# Mutations in a minibinder against RuvC

Target, the bacterial crossover junction endodeoxyribonuclease RuvC: MRVIGIDPGSEATGYGVIEHRNNRLTALAWGVVRPRGAATFSAGLRQIHEGLRQVLAAYPPDFAAVGDVFFAANPRSALKLGQARGAILLGLELANVPVVSYTPLAVKKALVGYGRAEKEQVRGMVLLLLGLRGQELPLDASDALAVALCHAHTYPTRARMHDDPSRAGR

Starting binder, 76 residues: SNELVEHFKKFYEAVKNNETGKAQELMNSYDFDSVSESAYKIFIDGILAIYFILKEDEEEAEELAEETIEKIKKAQ

Predicted complex (target, then binder):
Amino acid sequence: MRVIGIDPGSEATGYGVIEHRNNRLTALAWGVVRPRGAATFSAGLRQIHEGLRQVLAAYPPDFAAVGDVFFAANPRSALKLGQARGAILLGLELANVPVVSYTPLAVKKALVGYGRAEKEQVRGMVLLLLGLRGQELPLDASDALAVALCHAHTYPTRARMHDDPSRAGR
Amino acid sequence: SNELVEHFKKFYEAVKNNETGKAQELMNSYDFDSVSESAYKIFIDGILAIYFILKEDEEEAEELAEETIEKIKKAQ
Repeated sequence: MRVIGIDPGSEATGYGVIEHRNNRLTALAWGVVRPRGAATFSAGLRQIHEGLRQVLAAYPPDFAAVGDVFFAANPRSALKLGQARGAILLGLELANVPVVSYTPLAVKKALVGYGRAEKEQVRGMVLLLLGLRGQELPLDASDALAVALCHAHTYPTRARMHDDPSRAGR
Repeated sequence: SNELVEHFKKFYEAVKNNETGKAQELMNSYDFDSVSESAYKIFIDGILAIYFILKEDEEEAEELAEETIEKIKKAQ
């Protein structure tokens, strides 16, 4: 199973592609899409869309795991984040990639077993689970990989819960 | 009981054997909300520290694992 994790942001959007195969987790790609020289906010959204479209073409995923908005410091930042997230969701839909959203709490519990874990503990676990010891991993990419890992853990549980005989063929 | 210590030992073996899928399953299979914040911190910081030295010095990693186990016992 291949999962792209996405950490939405209007100024920087993190992404990470993982593969879960034979009870092993590996990172295929990760990075950050940063709009550069965008004259308008919508031109910045176009750059985010194009950056992610290139990643989807290079690493076609089975699922996209997208970070959910939990809190925003102010209404203007919340609006911009929602607009960036909306553009990302549209791009995934146009690429026919199934989307699942995860809260920050769900991500922390899935990775380190504790919803109040520190950000560095979560980042350390991302490095451990993906064998990236010693690599430089930007926070936005780490957060995106964490969302992908959350889905890789949650998907087998959800699949078992959805394998009801009355729902055959799903 | 020593359930957290046994869980730590299982996690350490999974990390040592590079069984990252098993390590994730073990991290998610334990109710860390049932332990003190200090015991949790000793557990997680211990595993991460061990991971970062394991490739360079397996003997030091094993010593750190034993020290971490003792700290967990004291924190319970």

The site centred on helical target residues from Lys109 to Leu129, flanked by Asn23 to Leu25, Arg133 and His153. The binder met it mainly with its second and third helices. All structures and binding outcomes here were computed predictions, and none was measured. Each mutant was compared with the working design, the best binder up to that point.

## Glu25→Ser + Tyr51→Phe

Binder Glu25 grazed target Asn23, while Tyr51 lay against target Leu127, Leu128 and Arg133 and hydrogen-bonded to the Leu127 backbone. The pair was expected to hurt binding. Phe51 kept the packing but lost its hydrogen bonds, and Ser25 only brushed target His153. The missing hydroxyl was a plausible cause, though not isolated.

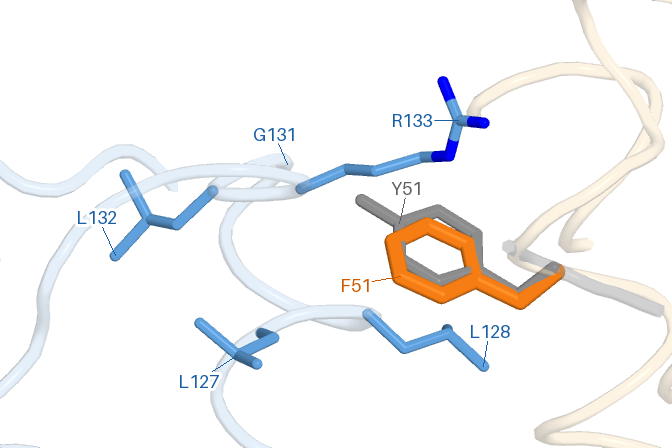
Tyr51→Phe beside target Leu127, Leu128 and Arg133, with the old side chain gray, the new one orange and target residues blue. Each close-up shows one of several predicted models, with close polar atoms joined by dashes; a bond that most other predictions lack is treated as absent in the text.

## Glu37→Met

Glu37, on the third helix, made only glancing contact with target Tyr114. Methionine was expected to hurt. It packed against that tyrosine, so the contacts did not explain the setback.

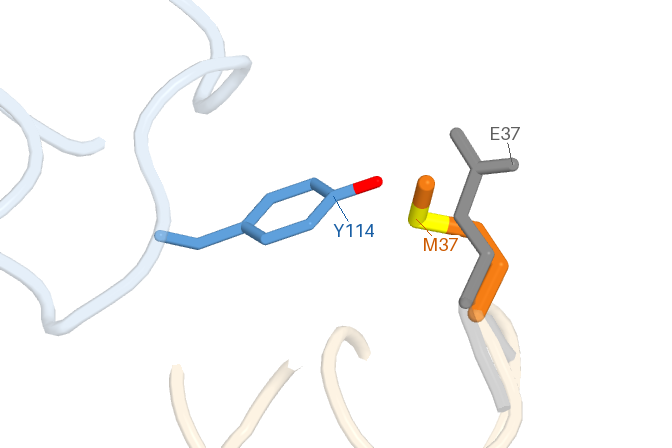
Glu37→Met beside target Tyr114.

## Asn28→Asp

On the second helix, Asn28 hydrogen-bonded to target His153 and the Ala110 backbone. This mutation was expected to hurt. Asp28 held His153 but lost Ala110, perhaps because a negative charge sits poorly near a backbone carbonyl.

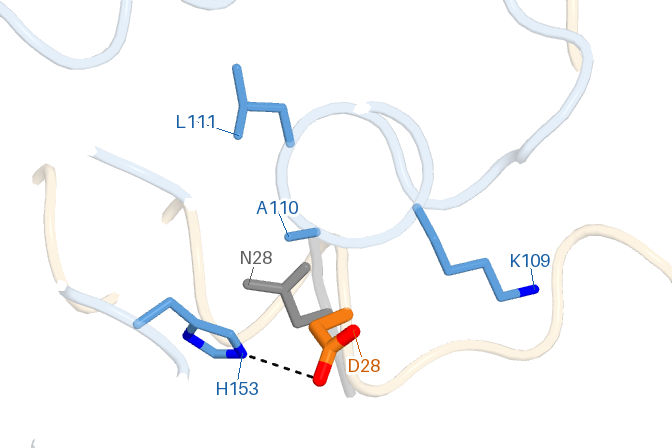
Asn28→Asp near target Ala110 and His153.

## Asn18→Tyr + Leu48→Met

The backbone of loop residue Asn18 bonded to target Arg24, and Leu48, on the third helix, rested on target Gln121, Gly124 and Met125. Together the mutations were expected to hurt badly. The mutant could not be placed reliably on the target, leaving the cause unresolved.

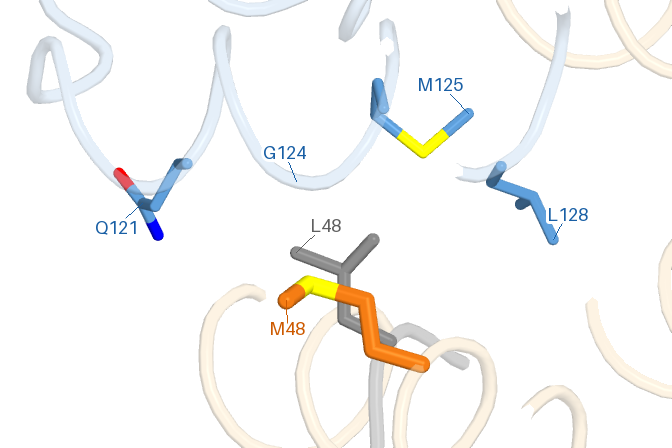
Leu48→Met near target Gln121, Gly124 and Met125.

## Phe32→Val + Tyr51→His

Phe32, in a loop, covered target Gly113, and Tyr51 bonded to the target's Leu127 backbone. This combination was expected to hurt. Val32 still reached Gly113, but His51 lost Leu127. As with phenylalanine, the ring may have lacked the hydroxyl's reach, although Val32 could have contributed.

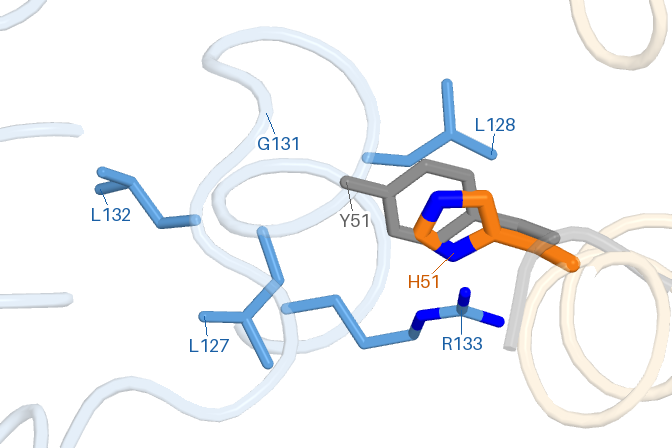
Tyr51→His beside target Leu127, Leu128 and Arg133.

## Leu48→His

Leu48 lay over target Gly124, between Gln121 and Met125. Histidine was expected to hurt severely, and no dependable binding pose emerged. A flat, polar ring probably could not fill the space as a branched, nonpolar side chain had.

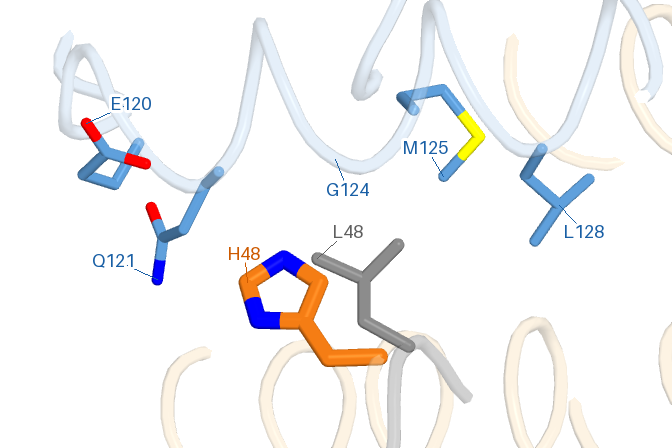
Leu48→His, laid onto the earlier design's pose, near target Gln121, Gly124 and Met125.

## Lys22→Glu

Lys22, early in the second helix, skimmed target Asn23. Reversing its charge was expected to make little difference, and the working design stood. Glu22 was just as peripheral, which probably explained the tolerance.

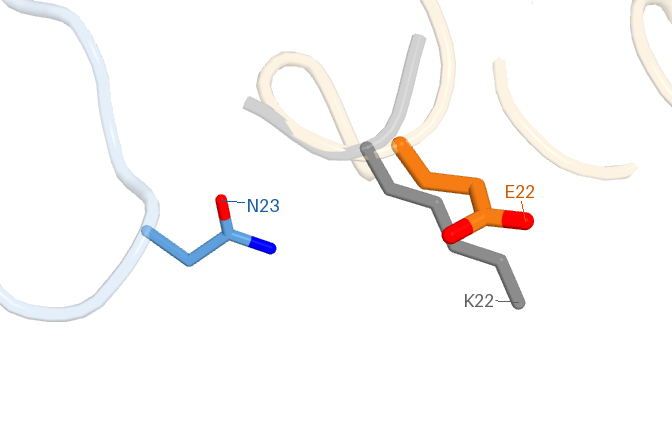
Lys22→Glu beside target Asn23.

## Asp45→Asn + Phe52→Lys

On the third helix, Asp45 hydrogen-bonded to target Gln121, and Phe52 leaned on target Leu127 and Arg133. The pair was expected to help and entered the working design. Asn45 now only grazed Gln121, and Lys52 only grazed Arg133. These lighter contacts did not account for the gain, and neither mutation could be credited alone.

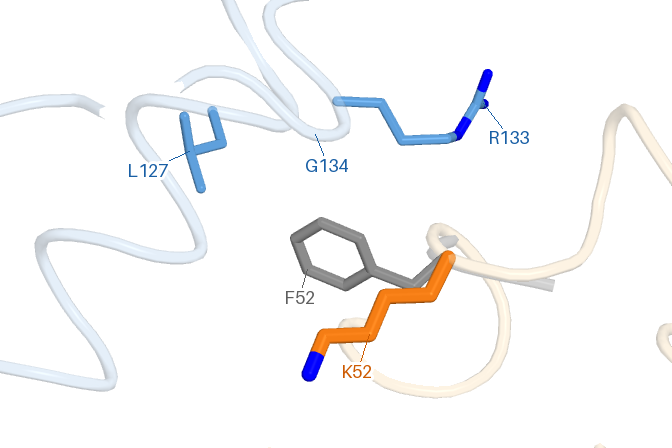
Phe52→Lys near target Leu127 and Arg133.

## Asp33→Met + Lys55→Arg

Loop residue Asp33 formed a salt bridge with target Lys109, while Lys55 lay against target Arg133. The double mutation was expected to hurt. Arg55 kept its contact, but Met33 packed on target Tyr114 instead. Losing the charge pair was the likelier cause, though it was not tested separately.

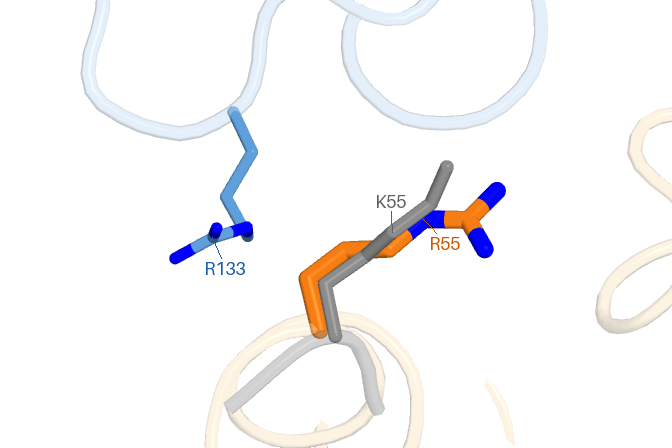
Lys55→Arg beside target Arg133.

## Ile44→Tyr

Ile44, on the third helix, nestled against target Val112 and Gln121. Tyrosine was expected to hurt greatly. It bonded to the Gln121 backbone and touched Met125 but left Val112, while binder Leu48 and Tyr51 each lost some packing. The larger ring probably pushed the helix out of its close fit.

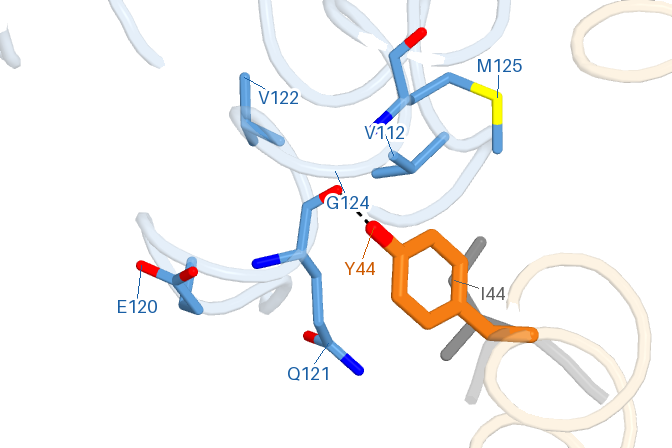
Ile44→Tyr among target Val112, Gln121 and Met125.

## Gly21→Leu + Glu25→Asp

Binder Gly21 shared a backbone hydrogen bond with target Asn23, which Glu25 also grazed. The pair was expected to be roughly neutral and was not kept. Leu21 packed on target His20, Asn23 and Leu25, and Asp25 bonded to target His153. Losing the backbone bond, along with binder Leu48's contact with target Met125, may have offset those additions.

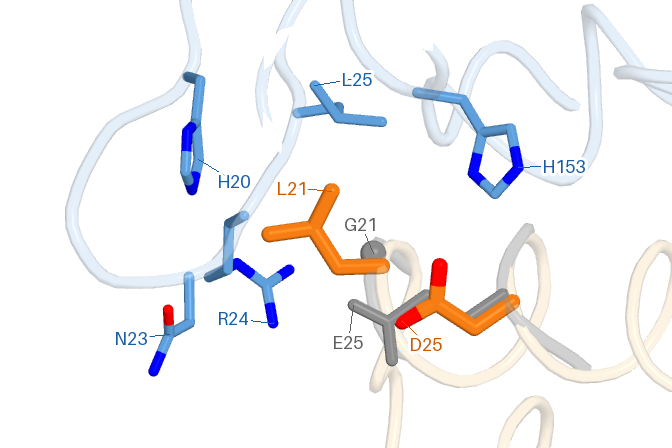
Gly21→Leu + Glu25→Asp near target His20, Asn23, Leu25 and His153.

## Asn28→Ala

In the working design, Asn28 touched target Ala110 and His153 and bonded to the Ala110 backbone. Alanine was expected to help, and it was carried forward. It kept both packing contacts without the hydrogen bond. Taken with the aspartate mutant, this suggested that a small, uncharged, helix-favoring residue suited the spot better than a polar one.

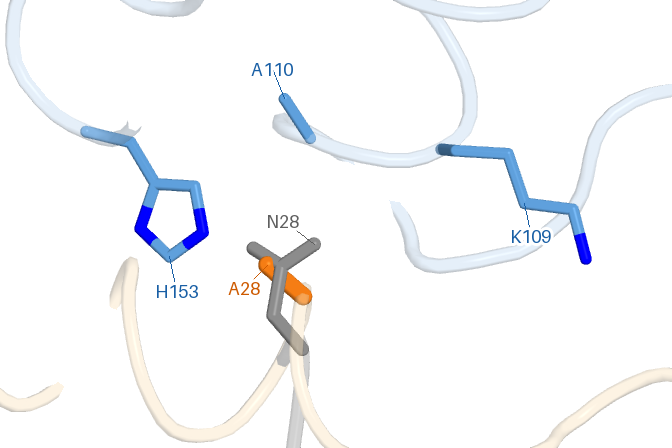
Asn28→Ala near target Ala110 and His153.

## Met27→Phe

Met27, on the second helix, packed against target Val112 and Met125. Phenylalanine was expected neither to help nor to hurt appreciably, so methionine stayed. The ring kept Met125 and exchanged Val112 for target Ala110, Leu111 and Leu129, while binder Phe11, Thr20 and Ala28 lost contacts. Hydrophobic packing seemed to have been redistributed with no net gain.

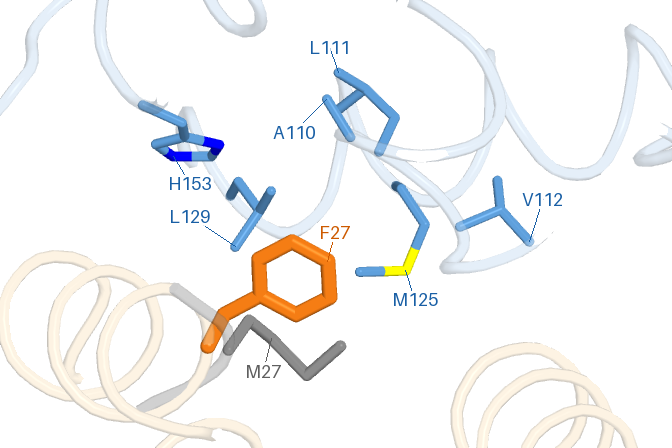
Met27→Phe near target Leu111, Val112, Met125 and Leu129, with the old binder laid onto the new pose.

## Leu48→Asn

Leu48 still spanned target Gln121, Gly124 and Met125. Asparagine was expected to hurt substantially. It retained only a faint touch on Gly124, and binder Tyr51 lost its backbone bond to target Arg133. Like histidine, it probably lacked the nonpolar shape this surface needed.

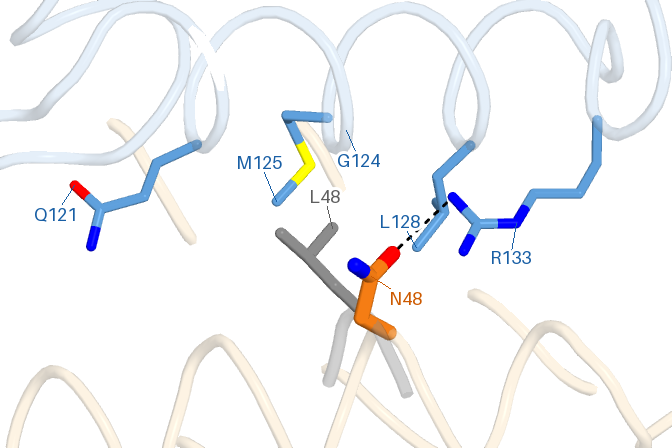
Leu48→Asn near target Gln121, Gly124 and Met125.

## Asn18→Glu

By this stage, binder Asn18 only brushed target Arg24. Glutamate was expected to help and joined the working design. Glu18 had no persistent target contact, so no direct interaction explained the gain. Longer-range attraction to Arg24 was one possibility.

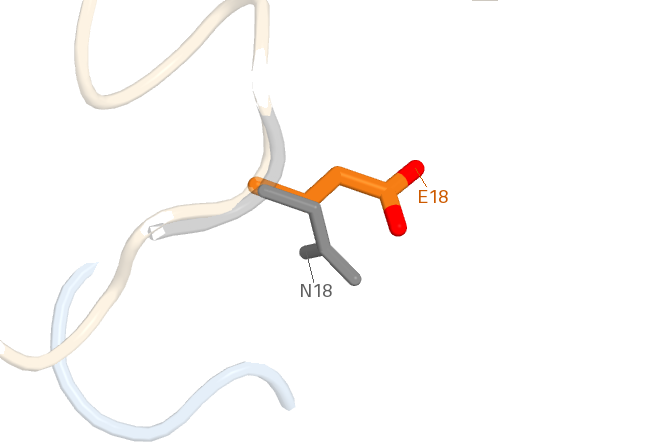
Asn18→Glu, with the old binder laid onto the new pose and no target residue close enough to draw.

## Gly21→Leu + Glu25→Asp on the updated design

Binder Gly21 now grazed target Asn23 and Arg24, and Glu25 had no lasting contact. The pair was again expected to change little and was left out. Leu21 and Asp25 found the same partners as before, and binder Glu18 formed a salt bridge with target Arg24. However, binder Gln24 traded its bonds to the target's Leu25 and Leu129 backbones for one to Leu149, so gains and losses may have cancelled.

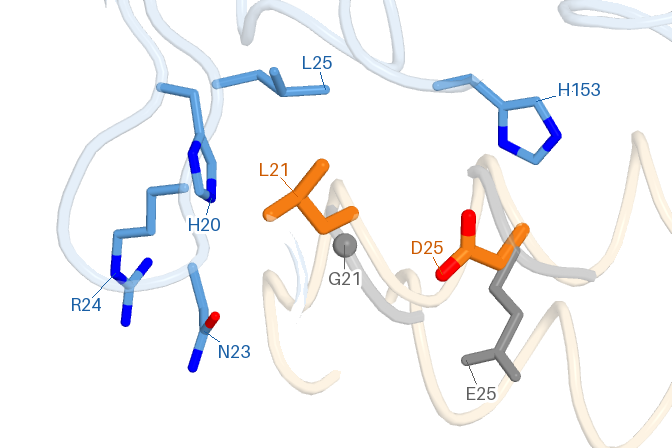
Gly21→Leu + Glu25→Asp near target His20, Asn23, Leu25 and His153, with the old binder laid onto the new pose.

## Lys10→Glu + Asp33→Glu

Lys10, on the first helix, had no regular target partner, whereas Asp33 paired with target Lys109. These mutations were expected to hurt. Glu10 made no steady contact either, and Glu33 abandoned Lys109 for target Tyr114 and the Gly115 backbone. Binder Gln24 also lost its bonds to the target backbone. Side-chain length at position 33 may have mattered as well as charge, though Glu10 could not be ruled out.

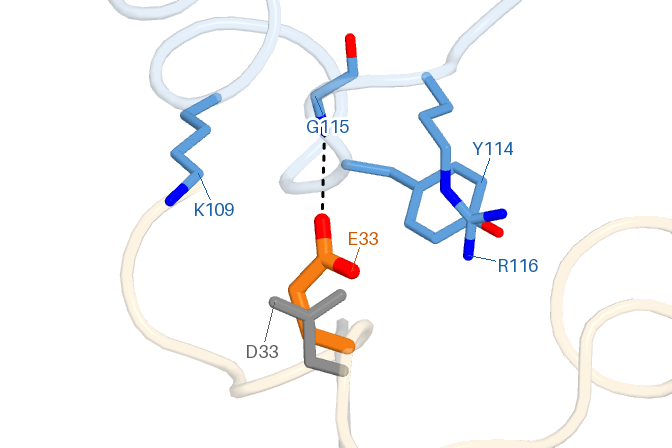
Asp33→Glu near target Lys109, Tyr114 and Gly115, with the old binder laid onto the new pose.

## Gln24→Ser + Met27→Phe

Binder Gln24 bonded to the backbones of target Leu25 and Leu129, and Met27 lay against target Val112, Met125 and Leu129. The mutations were expected to hurt sharply. Ser24 bonded to target His153 but lost both backbone links, and Phe27 exchanged Leu129 for Leu111. Since Phe27 alone had been about neutral in an earlier design, suspicion fell on the short serine or on the combination.

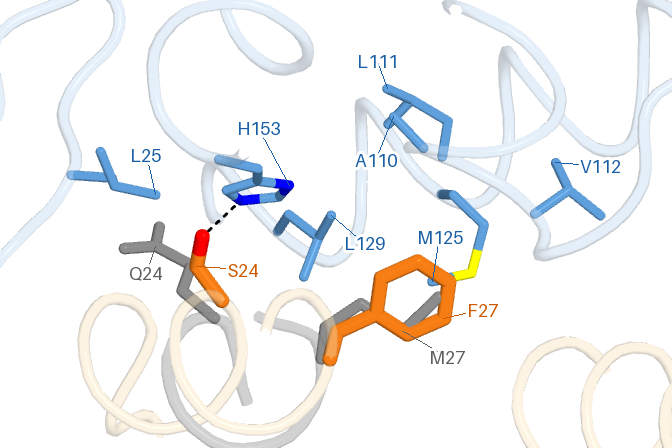
Gln24→Ser + Met27→Phe near target Leu25, Leu111, Leu129 and His153.

## The final design and what the target favored

The best design carried Asn18→Glu + Asn28→Ala + Asp45→Asn + Phe52→Lys. It had a confidently modelled interface and was expected to bind far better than the starting binder.

Final sequence: SNELVEHFKKFYEAVKNEETGKAQELMASYDFDSVSESAYKIFINGILAIYKILKEDEEEAEELAEETIEKIKKAQ

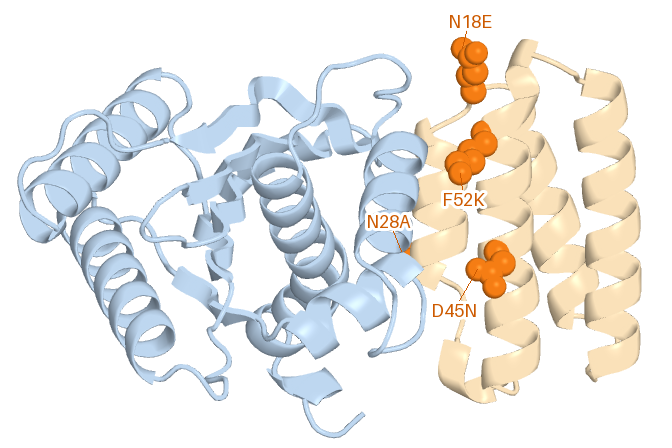
The final complex, with the target pale blue, the binder pale orange and side chains that differ from the start as orange spheres.

The predictions favored a closely fitted hydrophobic core against target Val112, Gly124, Met125, Leu128 and Leu129. Binder Leu48 and Ile44 had the clearest support, with branched, nonpolar side chains preferred at both. Position 27 accepted methionine or phenylalanine, while Phe11 and Val15 added packing but were never varied.

Around that core, the predictions favored polar groups with the right reach: binder Gln24 to the target's Leu25 and Leu129 backbones, Tyr51 to the Leu127 backbone, and Asp33 to Lys109. The evidence for all three came from double mutants. Small, neutral Ala28 and acidic Glu18 were each preferred, and Asn45 and Lys52 were supported only as a pair.

The changes to avoid were polar residues at binder position 48, a bulky ring at 44, aspartate at 28, methionine at 37 and probably a short side chain at 24. Extra contacts at the rim, whether with target Tyr114 or around Asn23, brought no predicted gain in binding.